User: A loop phenylalanine, the first of four consecutive hydrophobic residues, marks this site on a lipocalin/cytosolic fatty-acid binding domain-containing protein from Campylobacterota.

The target is: MKFLFLTIFFSSSIFANTLVDIKKFSGLWYEIARIENSFQTSCVASSVEYKLQENNTYDVYNRCFENELNGKLIEYNGFAKLENNQLFMRYFFIFRASYKIEYLNDYKTAVVSNDDYSNLWIMSRTPNIDKNELKKILDDLKNKMDISKLIFTKLDPKGRYK

The starting minibinder is: MKLEIDLDFDLSDEQMEKAAKIHKKAIKKLLKKAGMEGLISSLDSSDLSEFKTPQDLGESFKMFAEFLMDRKNVDVEEEFEDFIEEVRELA

Co-folded model of the target and the binder:
């Protein structure tokens, strides 16, 4: 009884991470860096906005500018549910993805990725990130993935995102 | 080119299942055309039963097709026309 009960809690409750607050995580995030993906080809000044809804889900607004800061605004919408630090995403009502929030510093900086690191975003509330914090993030990621695949996003220093 | 969705008719639950299959077929063709085949497994595993009307399925197709036209310079006209025609034939 004790070992079975401890095994269950050891696998689920004892090793549970601090849960991300859905309200504090909501709002605008600037993309500092990404691994390239099919949706963001030629994107600069990329951002994502999580608008919290009454049912505790997000309407998701992904934005970027094509090729240059004065380029065409590209926007596409999605849906997200945040449970146990996992973002369950859906785009165009048909494409599903799941990403974990693997790093969160006071809801000001985040790293979001899938399990094999084929998709990853470094995000910030501002169009910049502290250089020492970025170094710490990259030093940790070096142990998990090939960080040479990261695209560092060209951002408007004034934070234009739409 | 603007895509106009005019599927303002009712389908039975069984007909809506067939419409969802037609939708997935059309989207899969667009994914291949756009070089986005990596998303086919996500598409195949999606549950489209939450779409209640043919118009809703059409609006979903339109959203993705317009993204491909704008972002990838994909010509979607044939896939759009085939999708509309096949769904109308269910009625």
């Amino acid at each position: 009884m004790k070992f079975l009960f401890l095994t269950i809690f050891f696998s689920s409750s004892i090793f549970a991470n601090t849960l991300v607050d859905i309200k504090k995580f909501s709002g605008l995030w600037y993309e500092i860096a990404r691994i390239e993906n099919s949706f963001q080809t030629s994107c600069v000044a990329s951002s994502v906005e999580y608008k919290l809804q009454e049912n505790n889900t997000y309407d998701v607004y992904n934005r970027c500018f094509e090729n240059e800061l004065n380029g065409k605004l590209i926007e596409y919408n999605g849906f997200a549910k945040l449970e146990n630090n996992q973002l369950f995403m859906r785009y165009f009502f048909i494409f599903r993805a799941s990403y974990k929030i693997e790093y969160l510093n006071d809801y000001k900086t985040a790293v979001v990725s899938n399990d094999d690191y084929s998709n990853l975003w470094i995000m910030s509330r501002t169009p910049n990130i502290d250089k020492n914090e970025l170094k710490k993030i990259l030093d940790d990621l070096k142990n998990k993935m090939d960080i040479s695949k990261l695209i560092f996003t060209k951002l408007d220093p004034k934070g234009r995102y739409k | 080119m603007k895509l106009e969705i005019d599927l303002d008719f009712d389908l039975s639950d069984e007909q809506m299942e067939k419409a969802a299959k037609i939708h997935k077929k059309a989207i899969k063709k667009l994914l291949k055309k756009a070089g986005m085949e990596g998303l086919i497994s996500s598409l195949d595993s999606s549950d489209l039963s939450e779409f209640k009307t043919p118009q809703d399925l059409g609006e979903s197709f339109k959203m993705f097709a317009e993204f491909l036209m704008d972002r990838k310079n994909v010509d979607v006209e044939e896939e759009f026309e085939d999708f509309i025609e096949e769904v109308r034939e269910l009625a």

How do they meet?

Expert: Three binder helices gather around that phenylalanine, target F92, and its neighbours F93, I94 and F95, and also reach target F39. All structures and outcomes here are computed predictions, not measurements.

User: Binder A20, in helix 1, has no lasting target contact. Suppose someone swaps in A20->R. Is that an upgrade for binding?

Expert: No, the prediction is more of a wash. Arginine also finds no partner, and the starting design remains the current lead.

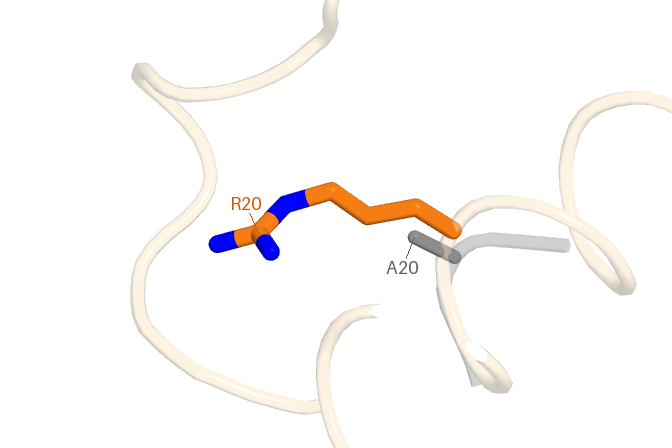
A20->R has no target residue near enough to draw; close-ups show old side chains gray, new ones orange and target residues blue. Only one of the repeated predictions is pictured each time, with dashes for its possible hydrogen bonds; only those that persist from model to model count as bonds in the text.

User: Binder loop residue D47 grazes target R96. Would the D47->L variant improve our hit?

Expert: No, it is predicted to be a lateral change and is not kept. Leucine lies against target R90, F93, I94 and R96, but binder L39 and S60 lose contacts, perhaps cancelling the gain.

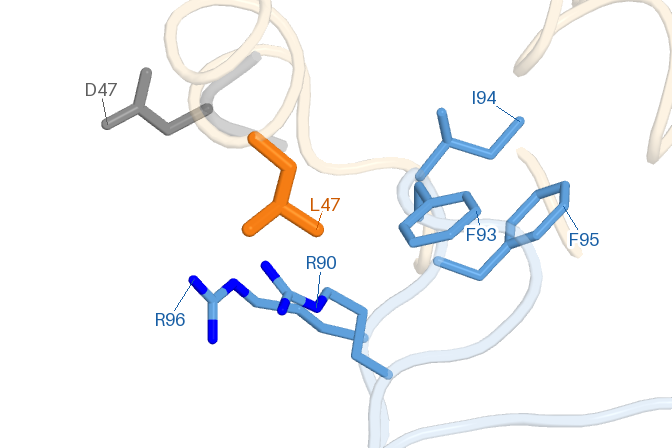
D47->L is shown with target R90, F93, I94 and R96.

User: Binder L31 touches target F95, S60 hydrogen-bonds to the target F92 backbone, and F67 meets target F39, Y76 and F92. With L31->V, S60->V and F67->Y, is the binder stronger or weaker?

Expert: Stronger, as modelled, and all three carry forward. V31 keeps target F95, Y67 keeps target F39 and F92, and V60 settles against target F93 and I94. A nonpolar residue at 60 plausibly suits that greasy pair, though no replacement is isolated.

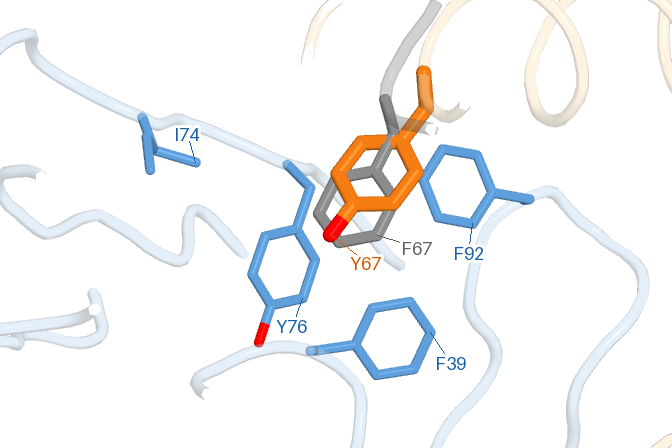
F67->Y is shown with target F39, I74, Y76 and F92.

User: In binder helix 3, D56 has no steady partner and M63 rests on target F93. Would D56->E with M63->T be an upgrade?

Expert: Yes, a predicted upgrade, and it becomes the current lead. T63 sits against target F92, while E56 stays unengaged. The shorter threonine may fit better beside the aromatic loop, but either replacement could be responsible.

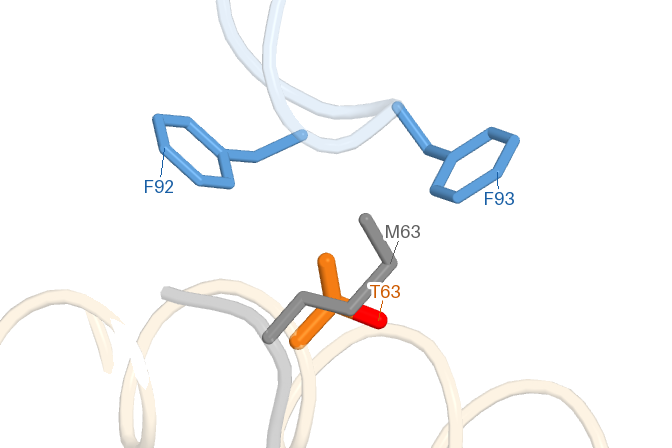
M63->T appears beside target F92 and F93.

User: Binder E59, also in helix 3, makes no stable target contact. Would the E59->K variant improve on the current lead?

Expert: No, the predicted change is lateral, so E59 stays. Lysine is equally unengaged, which probably explains why reversing the charge matters little.

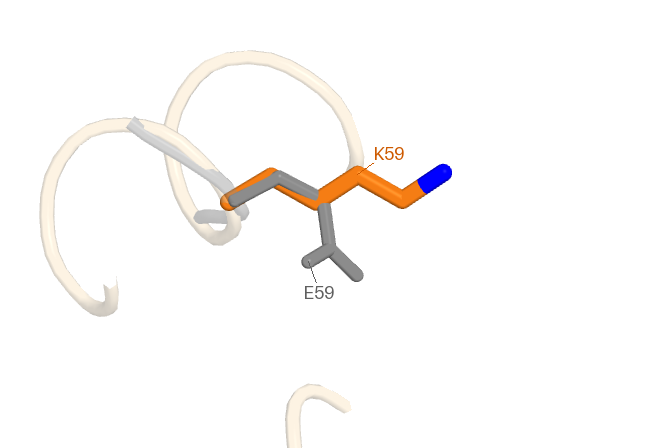
E59->K appears with no target residue near enough to draw.

User: Binder L39 touches target F39 and F95, E50 forms a salt bridge with target R90, and Y67 meets target F39, Y76 and F92. Stronger or weaker with L39->K, E50->D and Y67->V?

Expert: Far weaker, by prediction, with no reliable bound arrangement to inspect. Putting charge among phenylalanines, shortening the acid and removing a ring could each contribute.

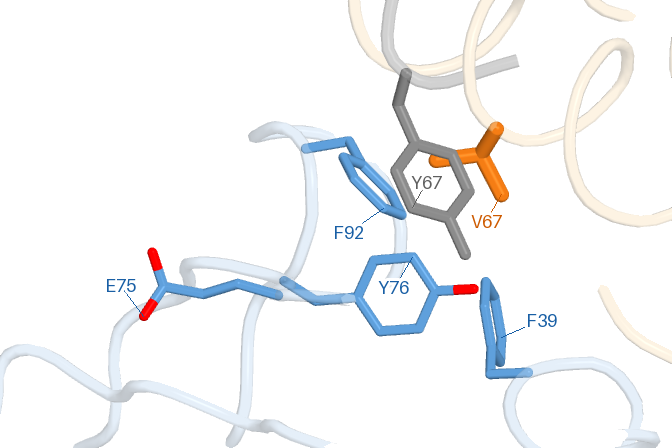
Y67->V is shown with target F39, E75, Y76 and F92.

User: Binder S41 has no steady partner, V60 rests on target F93 and I94, and R71 brushes target L73 and I74. Suppose we take S41->E, V60->D and R71->P. An upgrade?

Expert: No, a large predicted downgrade, and the binder's placement becomes uncertain. Aspartate is costly to bury against hydrophobic residues, and proline may disrupt helix 3.

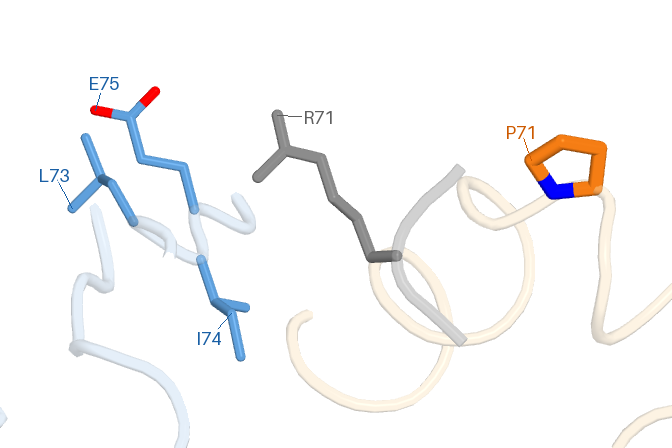
R71->P is laid onto the earlier design's pose beside target L73, I74 and E75.

User: Binder I27, in helix 1, contacts target I94 and F95, while E37 grazes target S38. Would the variant with I27->L and E37->L improve our hit?

Expert: No, a setback is predicted. L37 still only grazes target S38. L27 keeps target I94 but loses F95, and binder H23 leaves target I94, suggesting that shape matters here as well as hydrophobicity.

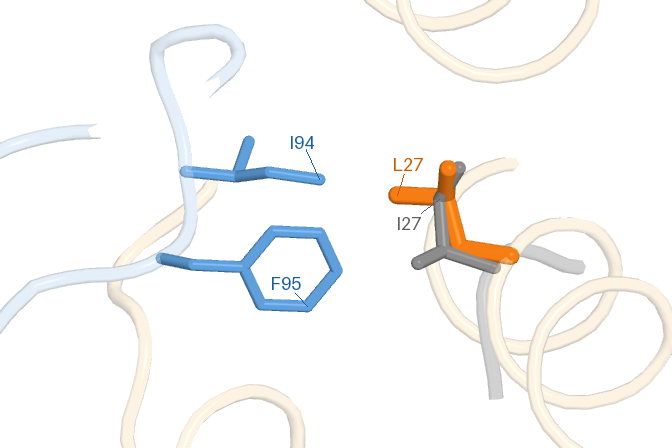
I27->L appears beside target I94 and F95.

User: Binder loop residue S46 skims target I94, and Y67 lies against target F39, Y76 and F92. Do S46->I and Y67->F make a stronger or weaker binder?

Expert: Much weaker, in the prediction. F67 keeps the same partners, and I46 meets target I94 while binder V60 loses it. Crowding or the missing tyrosine hydroxyl might matter, but the contacts hardly explain so large a drop.

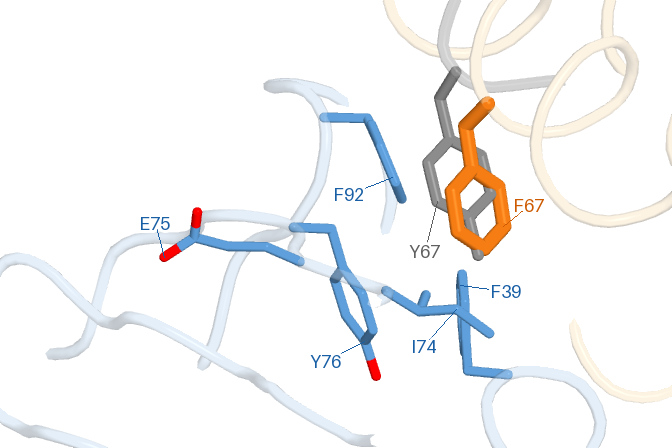
Y67->F is shown with target F39, I74, Y76 and F92.

User: Binder H23 touches target I94, D47 brushes target R90 and R96, and F64 contacts target F92 and F95. Suppose H23->V, D47->W and F64->V go in. Is that an upgrade?

Expert: No, a computed downgrade. V64 keeps its partners and W47 leans on target R90, but binder positions 23 and 60 lose target I94, and the E50 salt bridge goes. The small valines may leave the hydrophobic stretch less well covered.

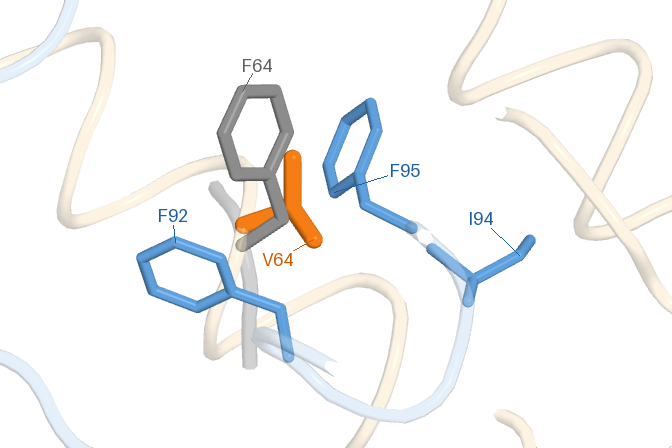
F64->V appears with target F92, I94 and F95.

User: Binder I27 meets target I94 and F95, F64 meets target F92 and F95, and R71 skims target L73 and I74. Would I27->M, F64->M and R71->K improve on the current lead?

Expert: No, a major setback is expected. M64 retains both partners, but M27 and K71 make only glancing contacts, and binder H23 and V31 lose theirs. Flexible methionines may support the packing of helix 1 less well.

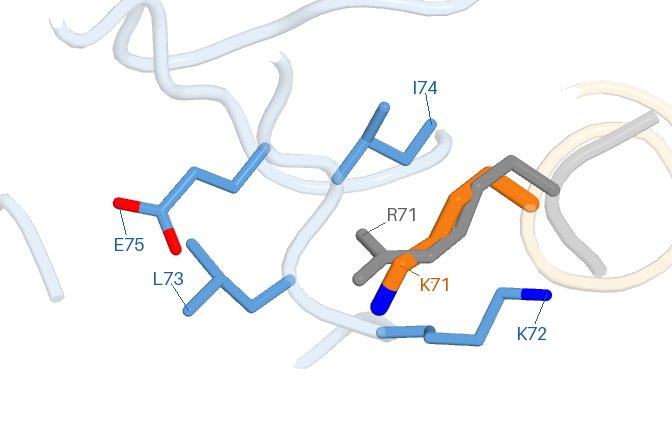
R71->K is shown with target K72, L73, I74 and E75.

User: Binder H23 rests on target I94, E37 brushes target S38, and Y67 sits among target F39, Y76 and F92. Stronger or weaker with H23->F, E37->N and Y67->I?

Expert: Far weaker, as modelled, and no dependable complex emerges. Both variants lacking a ring at 67 fare this way, hinting that it matters, although both carry other replacements.

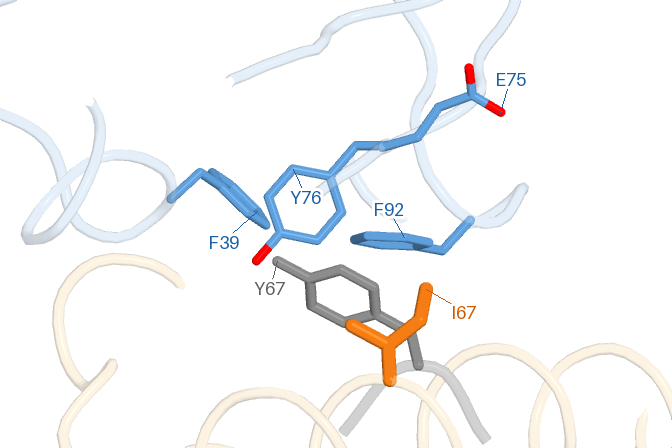
Y67->I appears with target F39, E75, Y76 and F92.

User: Binder K72, in helix 3, only skims target S38, F39 and T41. Suppose someone swaps in K72->G. An upgrade?

Expert: Yes, a predicted upgrade, making this the current lead. Glycine has no steady target contact, but binder R71 now hydrogen-bonds to the target S38 backbone, and binder S46 settles on target I94. The benefit is probably indirect, perhaps from giving R71 room.

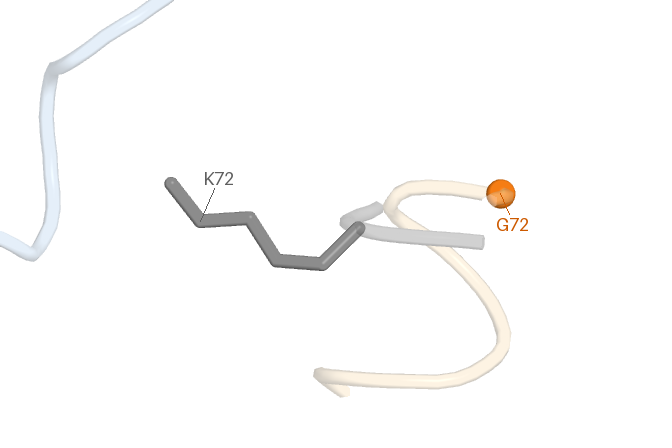
K72->G is shown with the old binder laid onto the new pose and no target residue near enough to draw.

User: Binder R71 bonds to target S38 and T41, while K32 and G72 are unengaged. Would the variant with K32->E, R71->A and G72->K improve our hit?

Expert: Yes, an improvement is predicted, and all three carry forward. Binder K72 takes over those hydrogen bonds, A71 nestles against target I74, and E32 stays unengaged. A small residue beside a long hydrogen-bond donor may suit this edge better than two long cations, though the individual effects are unresolved.

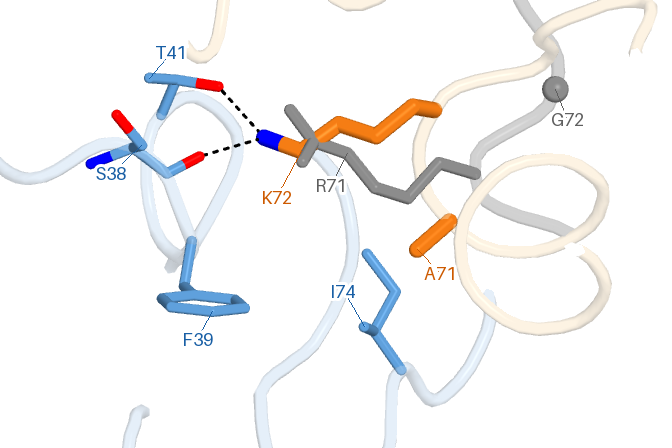
R71->A and G72->K appear with target S38, F39, T41 and I74.

User: Binder loop residue L48 grazes target F93. With L48->F, would you call the binder stronger or weaker?

Expert: Weaker, by prediction. F48 reaches target I94, but binder H23 and S46 stop packing there, and S42 leaves target F95. The larger ring seems to displace useful contacts.

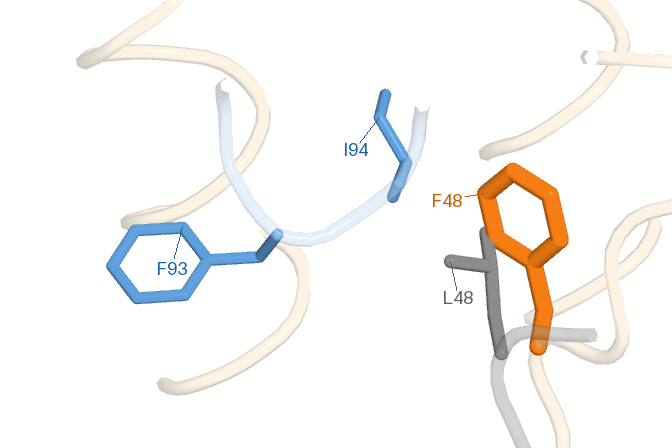
L48->F is shown beside target F93 and I94.

User: Binder E50, in the same loop, pairs with target R90. Suppose it becomes E50->R. Is that an upgrade?

Expert: No, a modelled downgrade. R50 hydrogen-bonds to the target F93 backbone but puts positive charge near target R90, and binder F51 loses target F93. Trading attraction for repulsion likely outweighs the new bond.

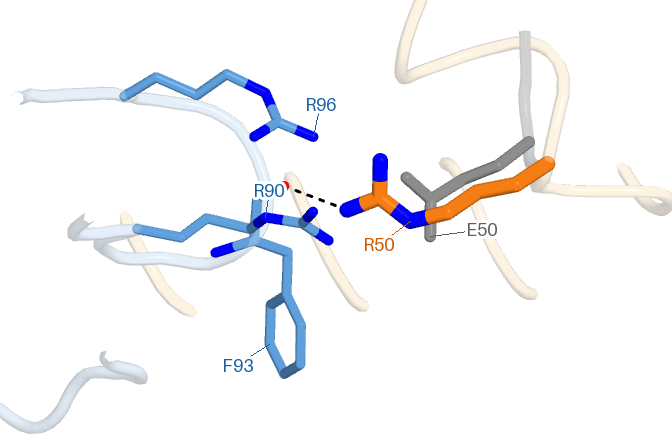
E50->R appears with target R90, F93 and R96.

User: Binder V60 contacts target F93 and I94, K72 bonds to target S38 and T41, and F80, in helix 4, has no steady target contact. Would V60->N, K72->L and F80->K improve on the current lead?

Expert: No, the predicted setback is large. N60 trades its packing for a hydrogen bond to the target F92 backbone, like the original serine, and L72 loses the lysine's hydrogen bonds. Both losses may hurt, and K80 could also unsettle the binder's fold.

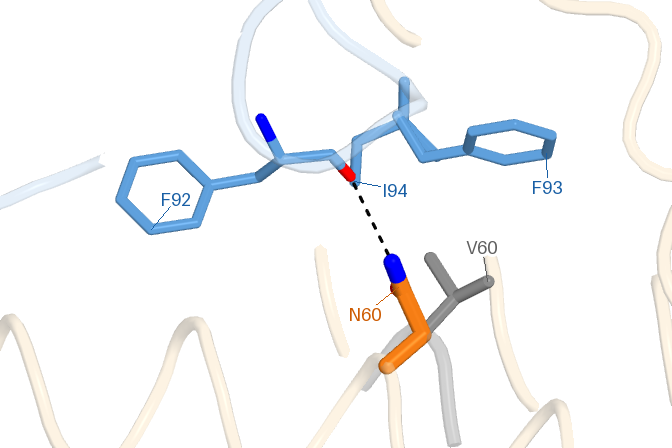
V60->N is shown with target F92, F93 and I94.

User: Which design comes out best, and what does this target want?

Expert: The best carries L31->V, K32->E, D56->E, S60->V, M63->T, F67->Y and R71->A. It is predicted to bind far better than the start, with a confidently modelled interface.

Its sequence is: MKLEIDLDFDLSDEQMEKAAKIHKKAIKKLVEKAGMEGLISSLDSSDLSEFKTPQELGEVFKTFAEYLMDAKNVDVEEEFEDFIEEVRELA

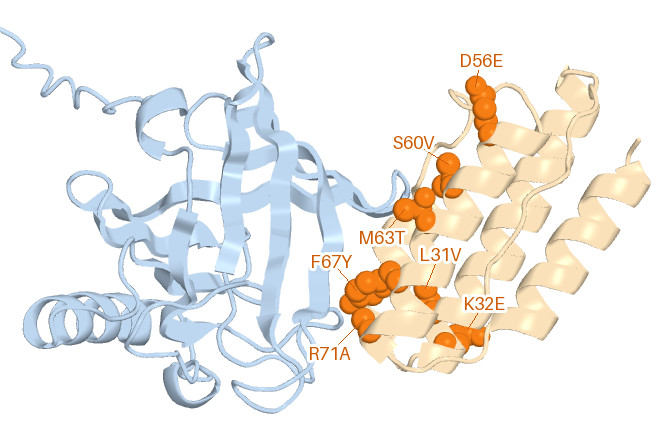
The final complex shows the target pale blue, the binder pale orange and side chains differing from the start as orange spheres.

The predictions favor a snug, largely hydrophobic cradle for target F92 through F95, built from binder H23, I27, V31, L39, L43, F51, V60, T63 and F64. Tyrosine at 67 meets target F39, Y76 and F92 and hydrogen-bonds to the F39 backbone. At the rim, they favor glutamate at 50 facing target R90, and a small residue at 71 beside a lysine that reaches target S38 and T41. Binder D70 also pairs with target K72, though it is never varied.

They disfavor arginine at binder position 50 and phenylalanine at 48. Less certainly, because the replacements come in groups, they disfavor polar residues at 39 or 60, reshaping 23 or 27, and removing the rings at 64 or 67. New contacts seem to help little when they cost existing packing around target I94 and F95.